# Editing a minibinder against a bacterial AB hydrolase-1 protein

The binder covered a largely hydrophobic surface of a bacterial AB hydrolase-1 domain-containing protein, where helices and loops presented aromatic rings among aliphatic side chains. It was a 63-residue minibinder with a short N-terminal loop and three helices. Each effect reported here rests on a computed assessment of the interface in a predicted structure, and nothing was measured.

Target sequence: MTNIVLIHGTWCDGSVWGEFVNELEKLGLNVYTPTLRYHDLPYEEVEKKVAEVSLDEFTDDIVDLIETLDEAPIVLGHSLGGLLAQKVAMRTKTKGLILMGAAPAAGIFAFYPSMVICFYKHFLRWGFWKKSMPPYKHAFYDYCMNNQDEADKEREFSKLVPESGFTYFQMALPFLDKQKGAYIDFEKVSEPVLVITGSEDKMVHPNIAKATAKKYKNSTLSIIEGSDHMYEAPKYRDKTVEIIDQWLKNIINKEL

Starting binder: MSELSQEEKEELRAALARIMREIMAGLSDEEKNEIYQKMLNPAKDGTPETQEFIRRLIARTKQ

Computed backbone of the complex, before any changes:
């Protein structure tokens, strides 16, 4: 049974996947849903502890899990987790990557209007790279869940916890980051890569997914027409699972 | 960028330039120029408006 590791995005935890886990299990996968350090604590504890966690430290958490597994897993990442999946693949063996609305690696153009407007005021907070980044309602409602019902937005927003401001700094201003945390050596990743984007994703522009796929020699790009940033949400989940199922079949056939 | 007013764009540019000057303090001119190129190279895939924003940001950082 093939293992799959699901890496959640900004402000979330391993419970974000909901019934997406069940759908992947129906494909014959053994699903792991790790929570990045501190994200499972009460809100105010996360706020105190998460502020300066780096991309490399989050990556360490996932690499540590993977190295306990008996075989190299498939690694799936959403948003921040998609960048982390790529970092994981540089450091340990994986069977393949699934990148869903993945945050851009350093060197990929990311200054799209929706992404700038979404976080404009955050850049005005002096020292934000040393502070926790609270969930911004406008960012989550209008740029992540832009195509969801208001009740769903409210319910999902209520679950969010603060995020590392340092990690956000590393992603948004990678050219200033001495650790080079957002830099990916794409040549180290020879395994198959599935890149999934939503055509109406305002948090990570579809052109970022296109550019990411072009970095890998063995990649497949899939577009979910009409999808916002929440590819695992009930509204889009069946299409996302279908894309993953077809890609898995292609990988398995090539191995045989 | 077209959805931010010119005043908001200038406010953002000023904030980013301040961040850049603080973090780049103590770097050599060569190291600073490498950073500027890392900003400019990806911007080639952006709109002319975005490219101009980046160029003005670099100019302001140098002031």
């Amino acid at each position: 049974m093939t293992n799959i590791v699901l890496i959640h995005g900004t402000w979330c935890d391993g419970s974000v996947w909901g019934e997406f886990v069940n759908e992947l299990e129906k494909l014959g996968l053994n699903v792991y849903t790790p929570t990045l350090r501190y994200h499972d604590l009460p809100y105010e504890e996360v706020e105190k502890k998460v502020a300066e966690v780096s991309l490399d430290e989050f990556t360490d958490d996932i690499v540590d899990l993977i190295e306990t597994l008996d075989e190299a897993p498939i690694v799936l990442g959403h948003s921040l987790g998609g960048l982390l999946a790529q970092k994981v693949a540089m450091r340990t063996k994986t069977k393949g990557l699934i990148l869903m609305g993945a945050a851009p690696a350093a060197g990929i153009f990311a200054f799209y209007p929706s992404m700038v407007i979404c976080f404009y005021k955050h850049f005005l907070r002096w020292g934000f790279w040393k502070k926790s980044m609270p969930p911004y309602k406008h960012a989550f409602y209008d740029y992540c869940m832009n195509n969801q019902d208001e009740a769903d937005k409210e319910r999902e927003f209520s679950k969010l916890v603060p995020e590392s401001g340092f990690t956000y700094f590393q992603m948004a201003l990678p050219f200033l980051d001495k650790q080079k945390g957002a830099y990916i050596d794409f040549e180290k990743v020879s395994e198959p890569v599935l890149v999934i984007t939503g055509s109406e994703d305002k948090m990570v522009h579809p052109n970022i997914a296109k550019a990411t796929a072009k970095k890998y020699k063995n990649s497949t790009l899939s577009i979910i027409e009409g999808s916002d940033h929440m590819y695992e949400a009930p509204k889009y989940r069946d299409k996302t699972v279908e894309i993953i199922d077809q890609w898995l079949k292609n990988i398995i056939n090539k191995e045989l | 960028m077209s959805e931010l007013s010119q005043e908001e764009k200038e406010e953002l540019r000023a904030a980013l330039a301040r961040i850049m000057r603080e973090i780049m303090a103590g770097l050599s001119d060569e190291e600073k120029n490498e950073i500027y190129q890392k900003m400019l190279n990806p911007a080639k895939d952006g709109t002319p408006e975005t490219q101009e924003f980046i160029r003005r940001l670099i100019a302001r950082t140098k002031q």

A script chose the edits, all of them in the binder. Each design was built on the best one so far, called the template, and compared with it.

## The two sides of the interface and the N-terminal loop

Swapping isoleucine 35 to methionine and methionine 39 to isoleucine, both in helix 2, left a much weaker predicted binder. In the template, Ile35 had rested against the target's Phe175 and Leu176, and Met39 against Phe175. The new design could not be placed reliably. The exchange preserved composition, so side-chain shape at each site probably mattered.

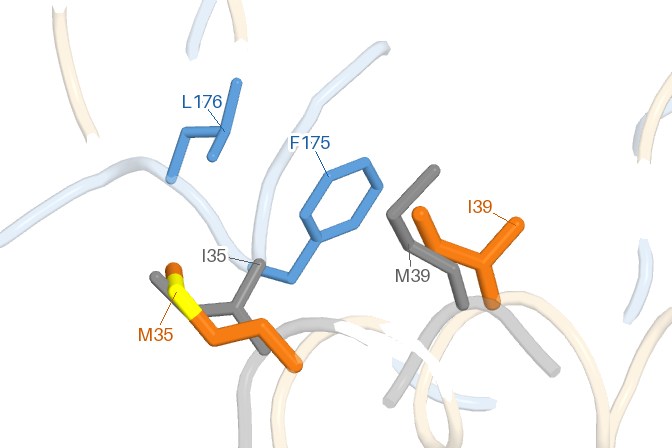
Isoleucine 35 to methionine and methionine 39 to isoleucine near Phe175 and Leu176, with old side chains gray, new ones orange and target residues blue. In every panel, a dashed line is a polar contact in that particular model; the text counts only contacts that most of the models share.

The design with leucine 16 to lysine and glutamate 22 to glutamine, in helix 1, was predicted to be severely impaired. Leu16 had touched the target's Phe123 and Leu173, and Glu22 its Trp126. No dependable pose emerged. A charge between two nonpolar residues was the likelier problem, although the edits were not separated.

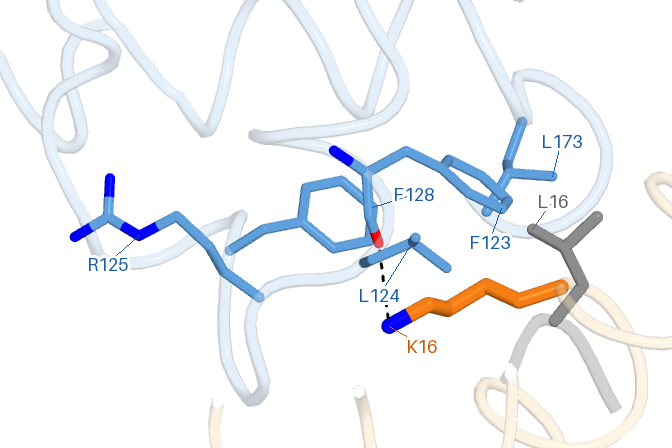
Leucine 16 to lysine, with the target's Phe123, Leu124, Phe128 and Leu173.

With methionine 1 to leucine in the N-terminal loop and glutamate 8 to lysine in helix 1, predicted binding deteriorated sharply. Met1 had lain on the target's Val116, whereas Leu1 only grazed Pro113. Lys8 kept little of the glutamate's contact with the target's Tyr120, and the binder's Leu4 lost that ring too. This end of the interface seemed to have loosened.

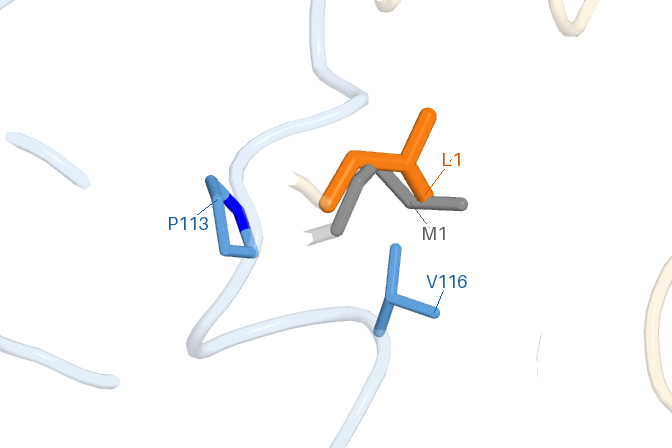
Methionine 1 to leucine, with the target's Pro113 and Val116.

With the template as baseline, leucine 4 to aspartate and leucine 12 to isoleucine greatly lowered predicted affinity. Leu4, in the loop, had covered the target's Ile117 and Tyr120, while Leu12, in helix 1, met Tyr120 and Phe123. The new binding mode was uncertain. Aspartate put a charge on a greasy surface, and isoleucine branches closer to the backbone than leucine. Either could have spoiled the fit.

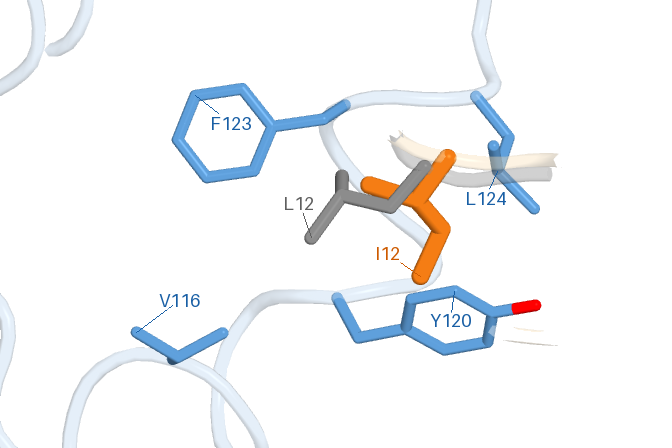
Leucine 12 to isoleucine, laid onto the earlier design's pose, with the target's Val116, Tyr120, Phe123 and Leu124.

Once glutamate 8 to tyrosine and isoleucine 23 to tyrosine were made in helix 1, the modelled interaction was badly undermined. Tyr8 still met the target's Tyr120, and Tyr23 added Trp129 to the isoleucine's partners, Phe169 and Leu176. However, the binder's Leu4 and Leu12 lost Tyr120, and its Leu16 lost Phe123. The helix may have shifted to accommodate one of the rings or its hydroxyl.

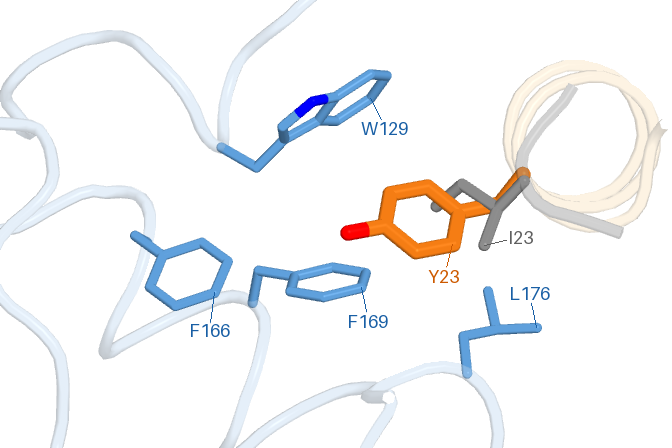
Isoleucine 23 to tyrosine, with the target's Trp129, Phe166, Phe169 and Leu176.

Swapping glutamate 3 to aspartate in the loop and leucine 40 to isoleucine in helix 2 gave a far weaker predicted binder. Asp3 kept the glutamate's contact with the target's Ile117 and added Pro113. Neither residue at position 40 touched the target consistently. The contacts did not explain the drop.

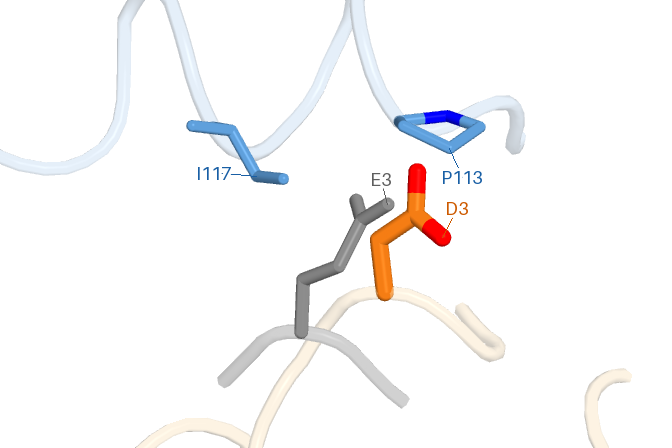
Glutamate 3 to aspartate, with the target's Pro113 and Ile117.

## The nonpolar faces of the helices

For the design carrying leucine 12 to alanine and leucine 16 to asparagine, the prediction was heavily impaired binding. These leucines, a turn apart, had shared the target's Phe123, with Tyr120 and Leu173 on either side. Without them the binder found no clear placement. A small residue and a polar one presumably covered this patch poorly.

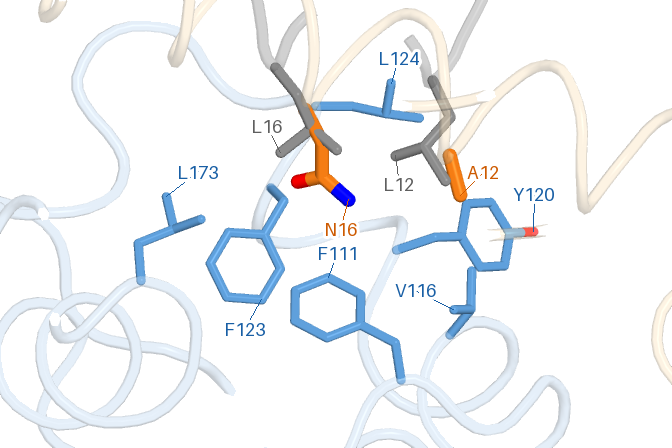
Leucine 12 to alanine and leucine 16 to asparagine, with the target's Tyr120, Phe123 and Leu173.

With isoleucine 35 to threonine and alanine 43 to leucine in helix 2, expected binding fell steeply. Thr35 retained the target's Phe175 but lost Leu176, consistent with a smaller, more polar side chain. Leu43 merely brushed the target's Phe109, as alanine had. The binder's Leu16 also lost contact with Leu173, and its Pro42 with Gly107.

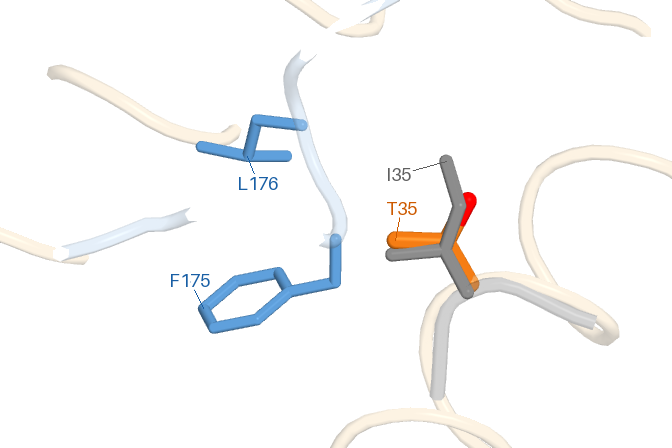
Isoleucine 35 to threonine, with the target's Phe175 and Leu176.

Against the template, arginine 18 to lysine and isoleucine 54 to proline markedly lowered predicted affinity. Arg18 in helix 1 had lain against the target's Trp126, and Ile54 in helix 3 against Phe111. The new complex was not modelled with confidence. Lysine lacks arginine's flat group for stacking on a ring, and proline tends to break helices, so both edits were plausible causes.

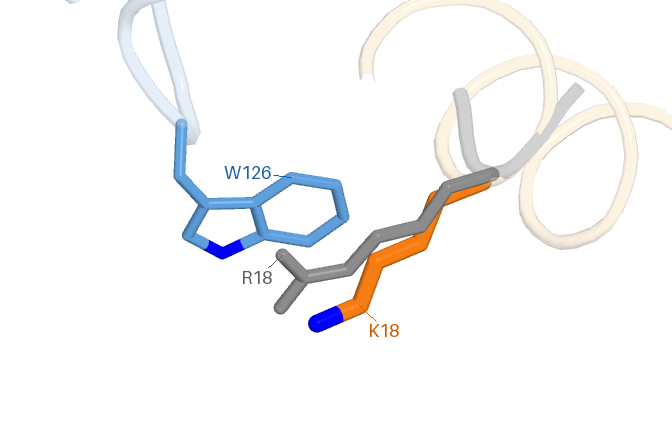
Arginine 18 to lysine, with the target's Trp126.

Once leucine 4 to valine and isoleucine 35 to valine were made, the predicted interaction was greatly weakened. Leu4 had bridged the target's Ile117 and Tyr120, and Ile35 its Phe175 and Leu176. No trustworthy pose remained. Both replacements were nonpolar but a carbon smaller, suggesting that hydrophobicity alone was insufficient at one site or both.

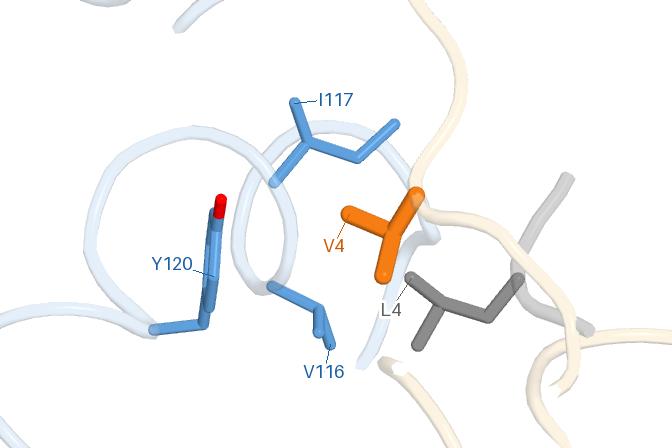
Leucine 4 to valine, with the target's Val116, Ile117 and Tyr120.

Swapping leucine 16 to lysine and isoleucine 23 to valine left a much poorer predicted binder. The template's contacts, from Leu16 to the target's Phe123 and Leu173 and from Ile23 to Phe169 and Leu176, gave way to an uncertain placement. Lys16 had already accompanied a large loss, so valine's own effect could not be read.

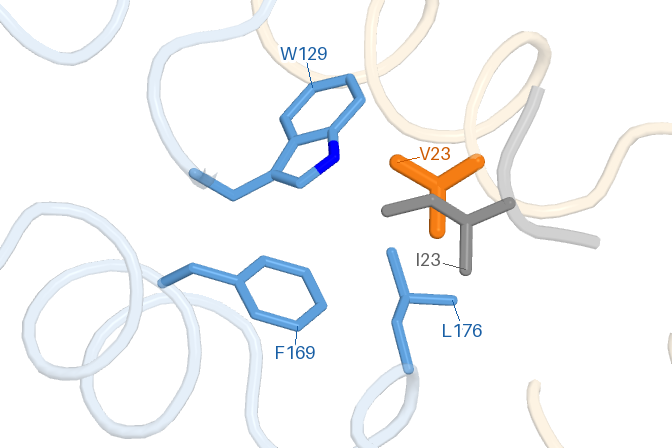
Isoleucine 23 to valine, with the target's Trp129, Phe169 and Leu176.

The design with leucine 4 to glutamate and leucine 16 to isoleucine was computed to be strongly impaired, and its pose was unreliable. Glutamate brought charge to the site beside the target's Ile117 and Tyr120, while isoleucine altered the shape facing Phe123 and Leu173. Charged and nonpolar replacements had now fared badly at both positions, hinting at a need for leucine's shape, though always in paired edits.

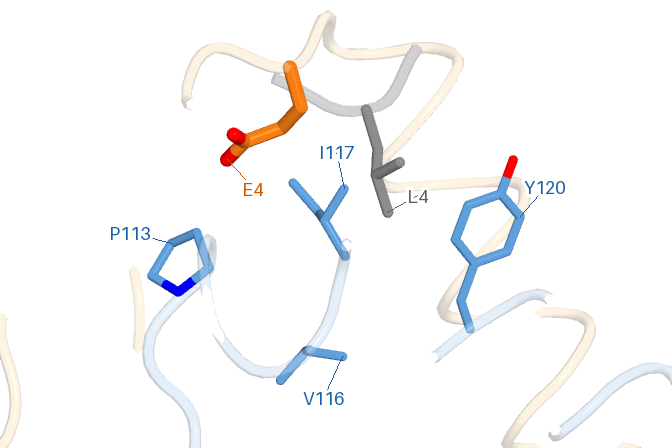
Leucine 4 to glutamate, with the target's Pro113, Val116, Ile117 and Tyr120.

## Helix 1 beside the target's Leu124 and Trp129

With glutamate 11 to alanine and isoleucine 23 to methionine, predicted binding improved. Ala11 gave up the glutamate's hydrogen bond to the target's Tyr120 and most of its contact with Leu124. Met23 kept the target's Phe169 and Leu176 and also reached Trp129, while the binder's Ile19 lost Phe128. The longer, flexible methionine may have filled the aromatic site better, but this design did not isolate it. Both edits entered the template.

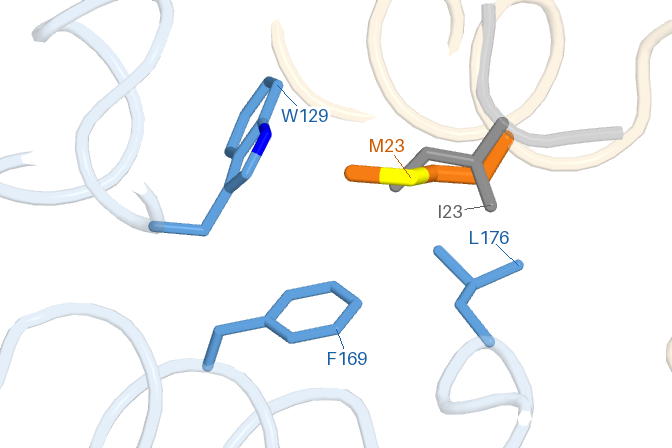
Isoleucine 23 to methionine, with the target's Trp129, Phe169 and Leu176.

With that template as baseline, alanine 11 to glutamate and methionine 23 to phenylalanine raised predicted affinity. Glu11 regained its contact with the target's Leu124, though not the hydrogen bond. Phe23 met the same Trp129, Phe169 and Leu176 as methionine, while the binder's Thr50 and Phe53 lost Phe111. This design became the template.

Restoring Glu11 left Phe23 as the only difference from the start, so the large predicted gain over the starting binder belonged to that edit. A nonpolar ring probably suited its aromatic neighbours. Tyr23 had reached the same residues in a much poorer design, where its hydroxyl or the accompanying Tyr8 may have been responsible.

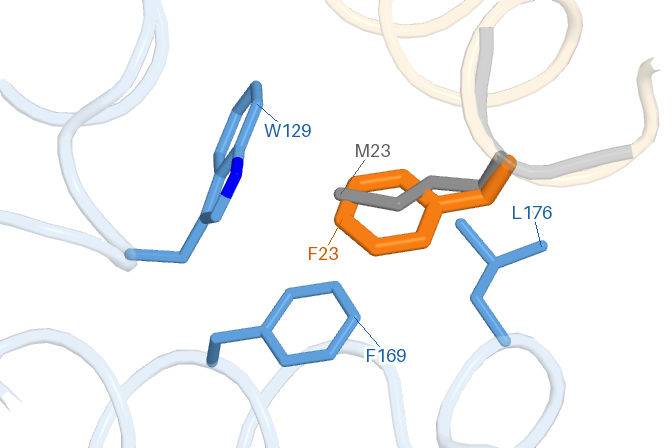
Methionine 23 to phenylalanine, with the target's Trp129, Phe169 and Leu176.

## Contacts with the target's Phe175 and Phe109

Once methionine 39 to alanine and arginine 55 to alanine were made, the modelled interaction was severely undermined. Ala39 still touched the target's Phe175, but the binder's Lys38 no longer did. Position 55, in helix 3, had no lasting target contact in either form. The binder's Ile19 regained Phe128, and its Thr50 and Phe53 regained Phe111, without rescuing the design. Thinner coverage of Phe175 was one possible cause.

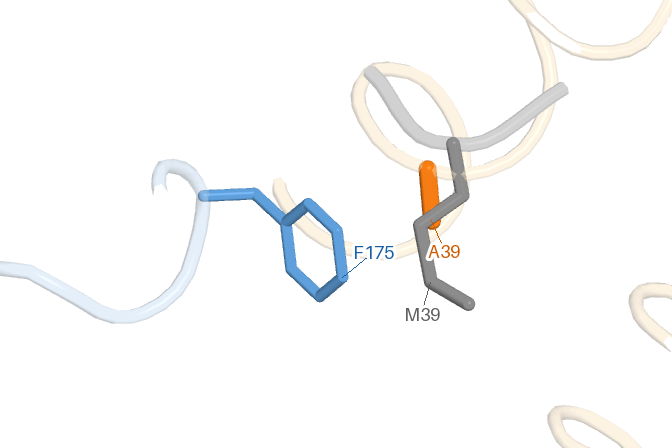
Methionine 39 to alanine, with the target's Phe175.

Swapping aspartate 45 to isoleucine and threonine 50 to tyrosine produced a far weaker predicted binder. Asp45 in helix 2 and Thr50 in helix 3 had both touched the target's Phe109, and the edited binder had no well-defined pose. The bulkier side chains may have crowded that ring or disturbed the turn between the helices.

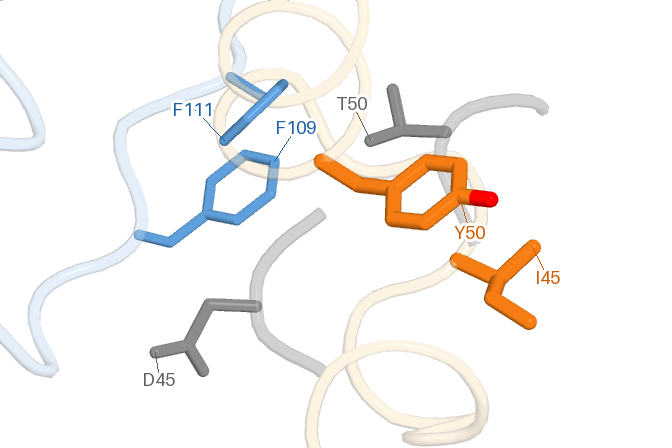
Aspartate 45 to isoleucine and threonine 50 to tyrosine, laid onto the earlier design's pose, with the target's Phe109 and Phe111.

The design with methionine 39 to isoleucine and alanine 43 to glycine came out as an impaired binder in the prediction. Ile39 stayed on the target's Phe175, but Gly43 lost alanine's light touch on Phe109. The binder's Ile35 lost Leu176, and its Lys38 left both Phe175 and the like-charged Lys180, while its Thr50 regained Phe111. Branching at 39 or glycine's flexibility may have reseated helix 2.

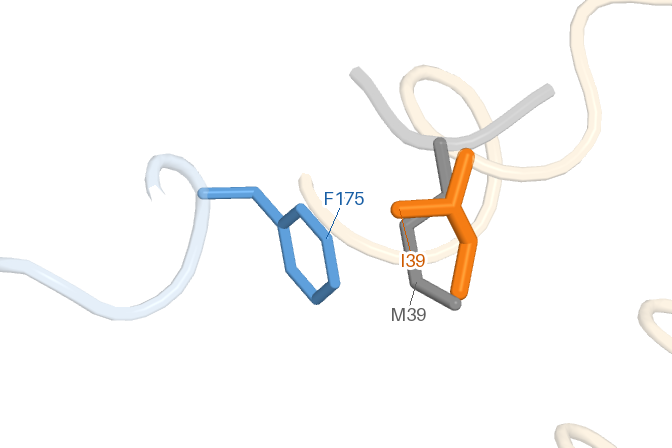
Methionine 39 to isoleucine, with the target's Phe175.

With glutamate 3 to aspartate and proline 42 to alanine, predicted binding deteriorated. Asp3 still met the target's Ile117. Pro42, in helix 2, had fitted against the target's Gly107 and Phe109, whereas Ala42 only skimmed Phe109, and the binder's Ile35 lost Leu176. The proline ring may have helped seat the helix, but Asp3 had also appeared in an earlier weaker design.

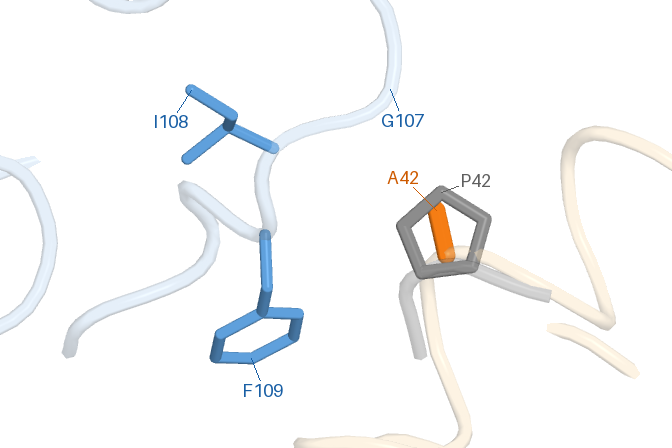
Proline 42 to alanine, with the target's Gly107, Ile108 and Phe109.

## What the predictions favored on this surface

The best design overall was the starting binder with isoleucine 23 to phenylalanine. It ranked far above the start, and its interface was predicted with confidence.

Final binder: MSELSQEEKEELRAALARIMREFMAGLSDEEKNEIYQKMLNPAKDGTPETQEFIRRLIARTKQ

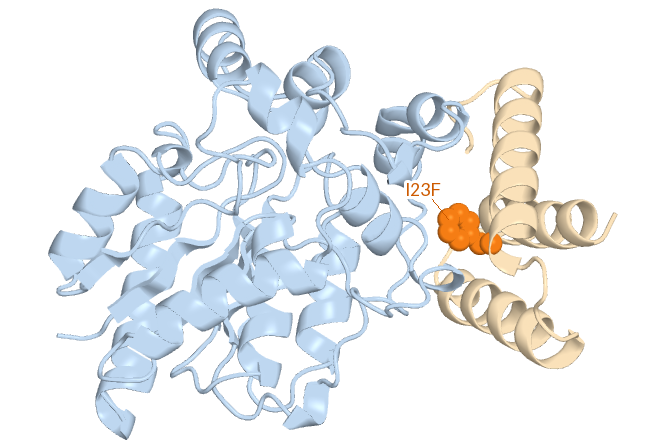
The whole final complex, with the target pale blue, the binder pale orange and the side chain that differs from the start as orange spheres.

The predictions favored a large nonpolar side chain at binder position 23, best of all phenylalanine, against the target's Trp129, Phe169 and Leu176. They also favored keeping leucines at 4, 12 and 16 along the target's Ile117, Tyr120, Phe123 and Leu173. In helix 2, the preferred residues were Ile35 and Met39 at the target's Phe175, Pro42 at its Gly107 and Phe109, and a small polar Asp45, joined at Phe109 by Thr50 from helix 3.

In the best design, the binder's Arg18, Ile19 and Glu22 lay against the target's Trp126, and its Glu8 hydrogen-bonded to Tyr120. The hydrogen bond from Glu11 appeared dispensable.

The predictions argued against charged, polar or smaller residues at the leucine sites and position 35, added bulk at 45 and 50, and proline within helix 3. Even conservative swaps among leucine, isoleucine, valine and methionine often accompanied large losses. These cautions came from paired edits, so they were less certain for any single position than the preference for Phe23.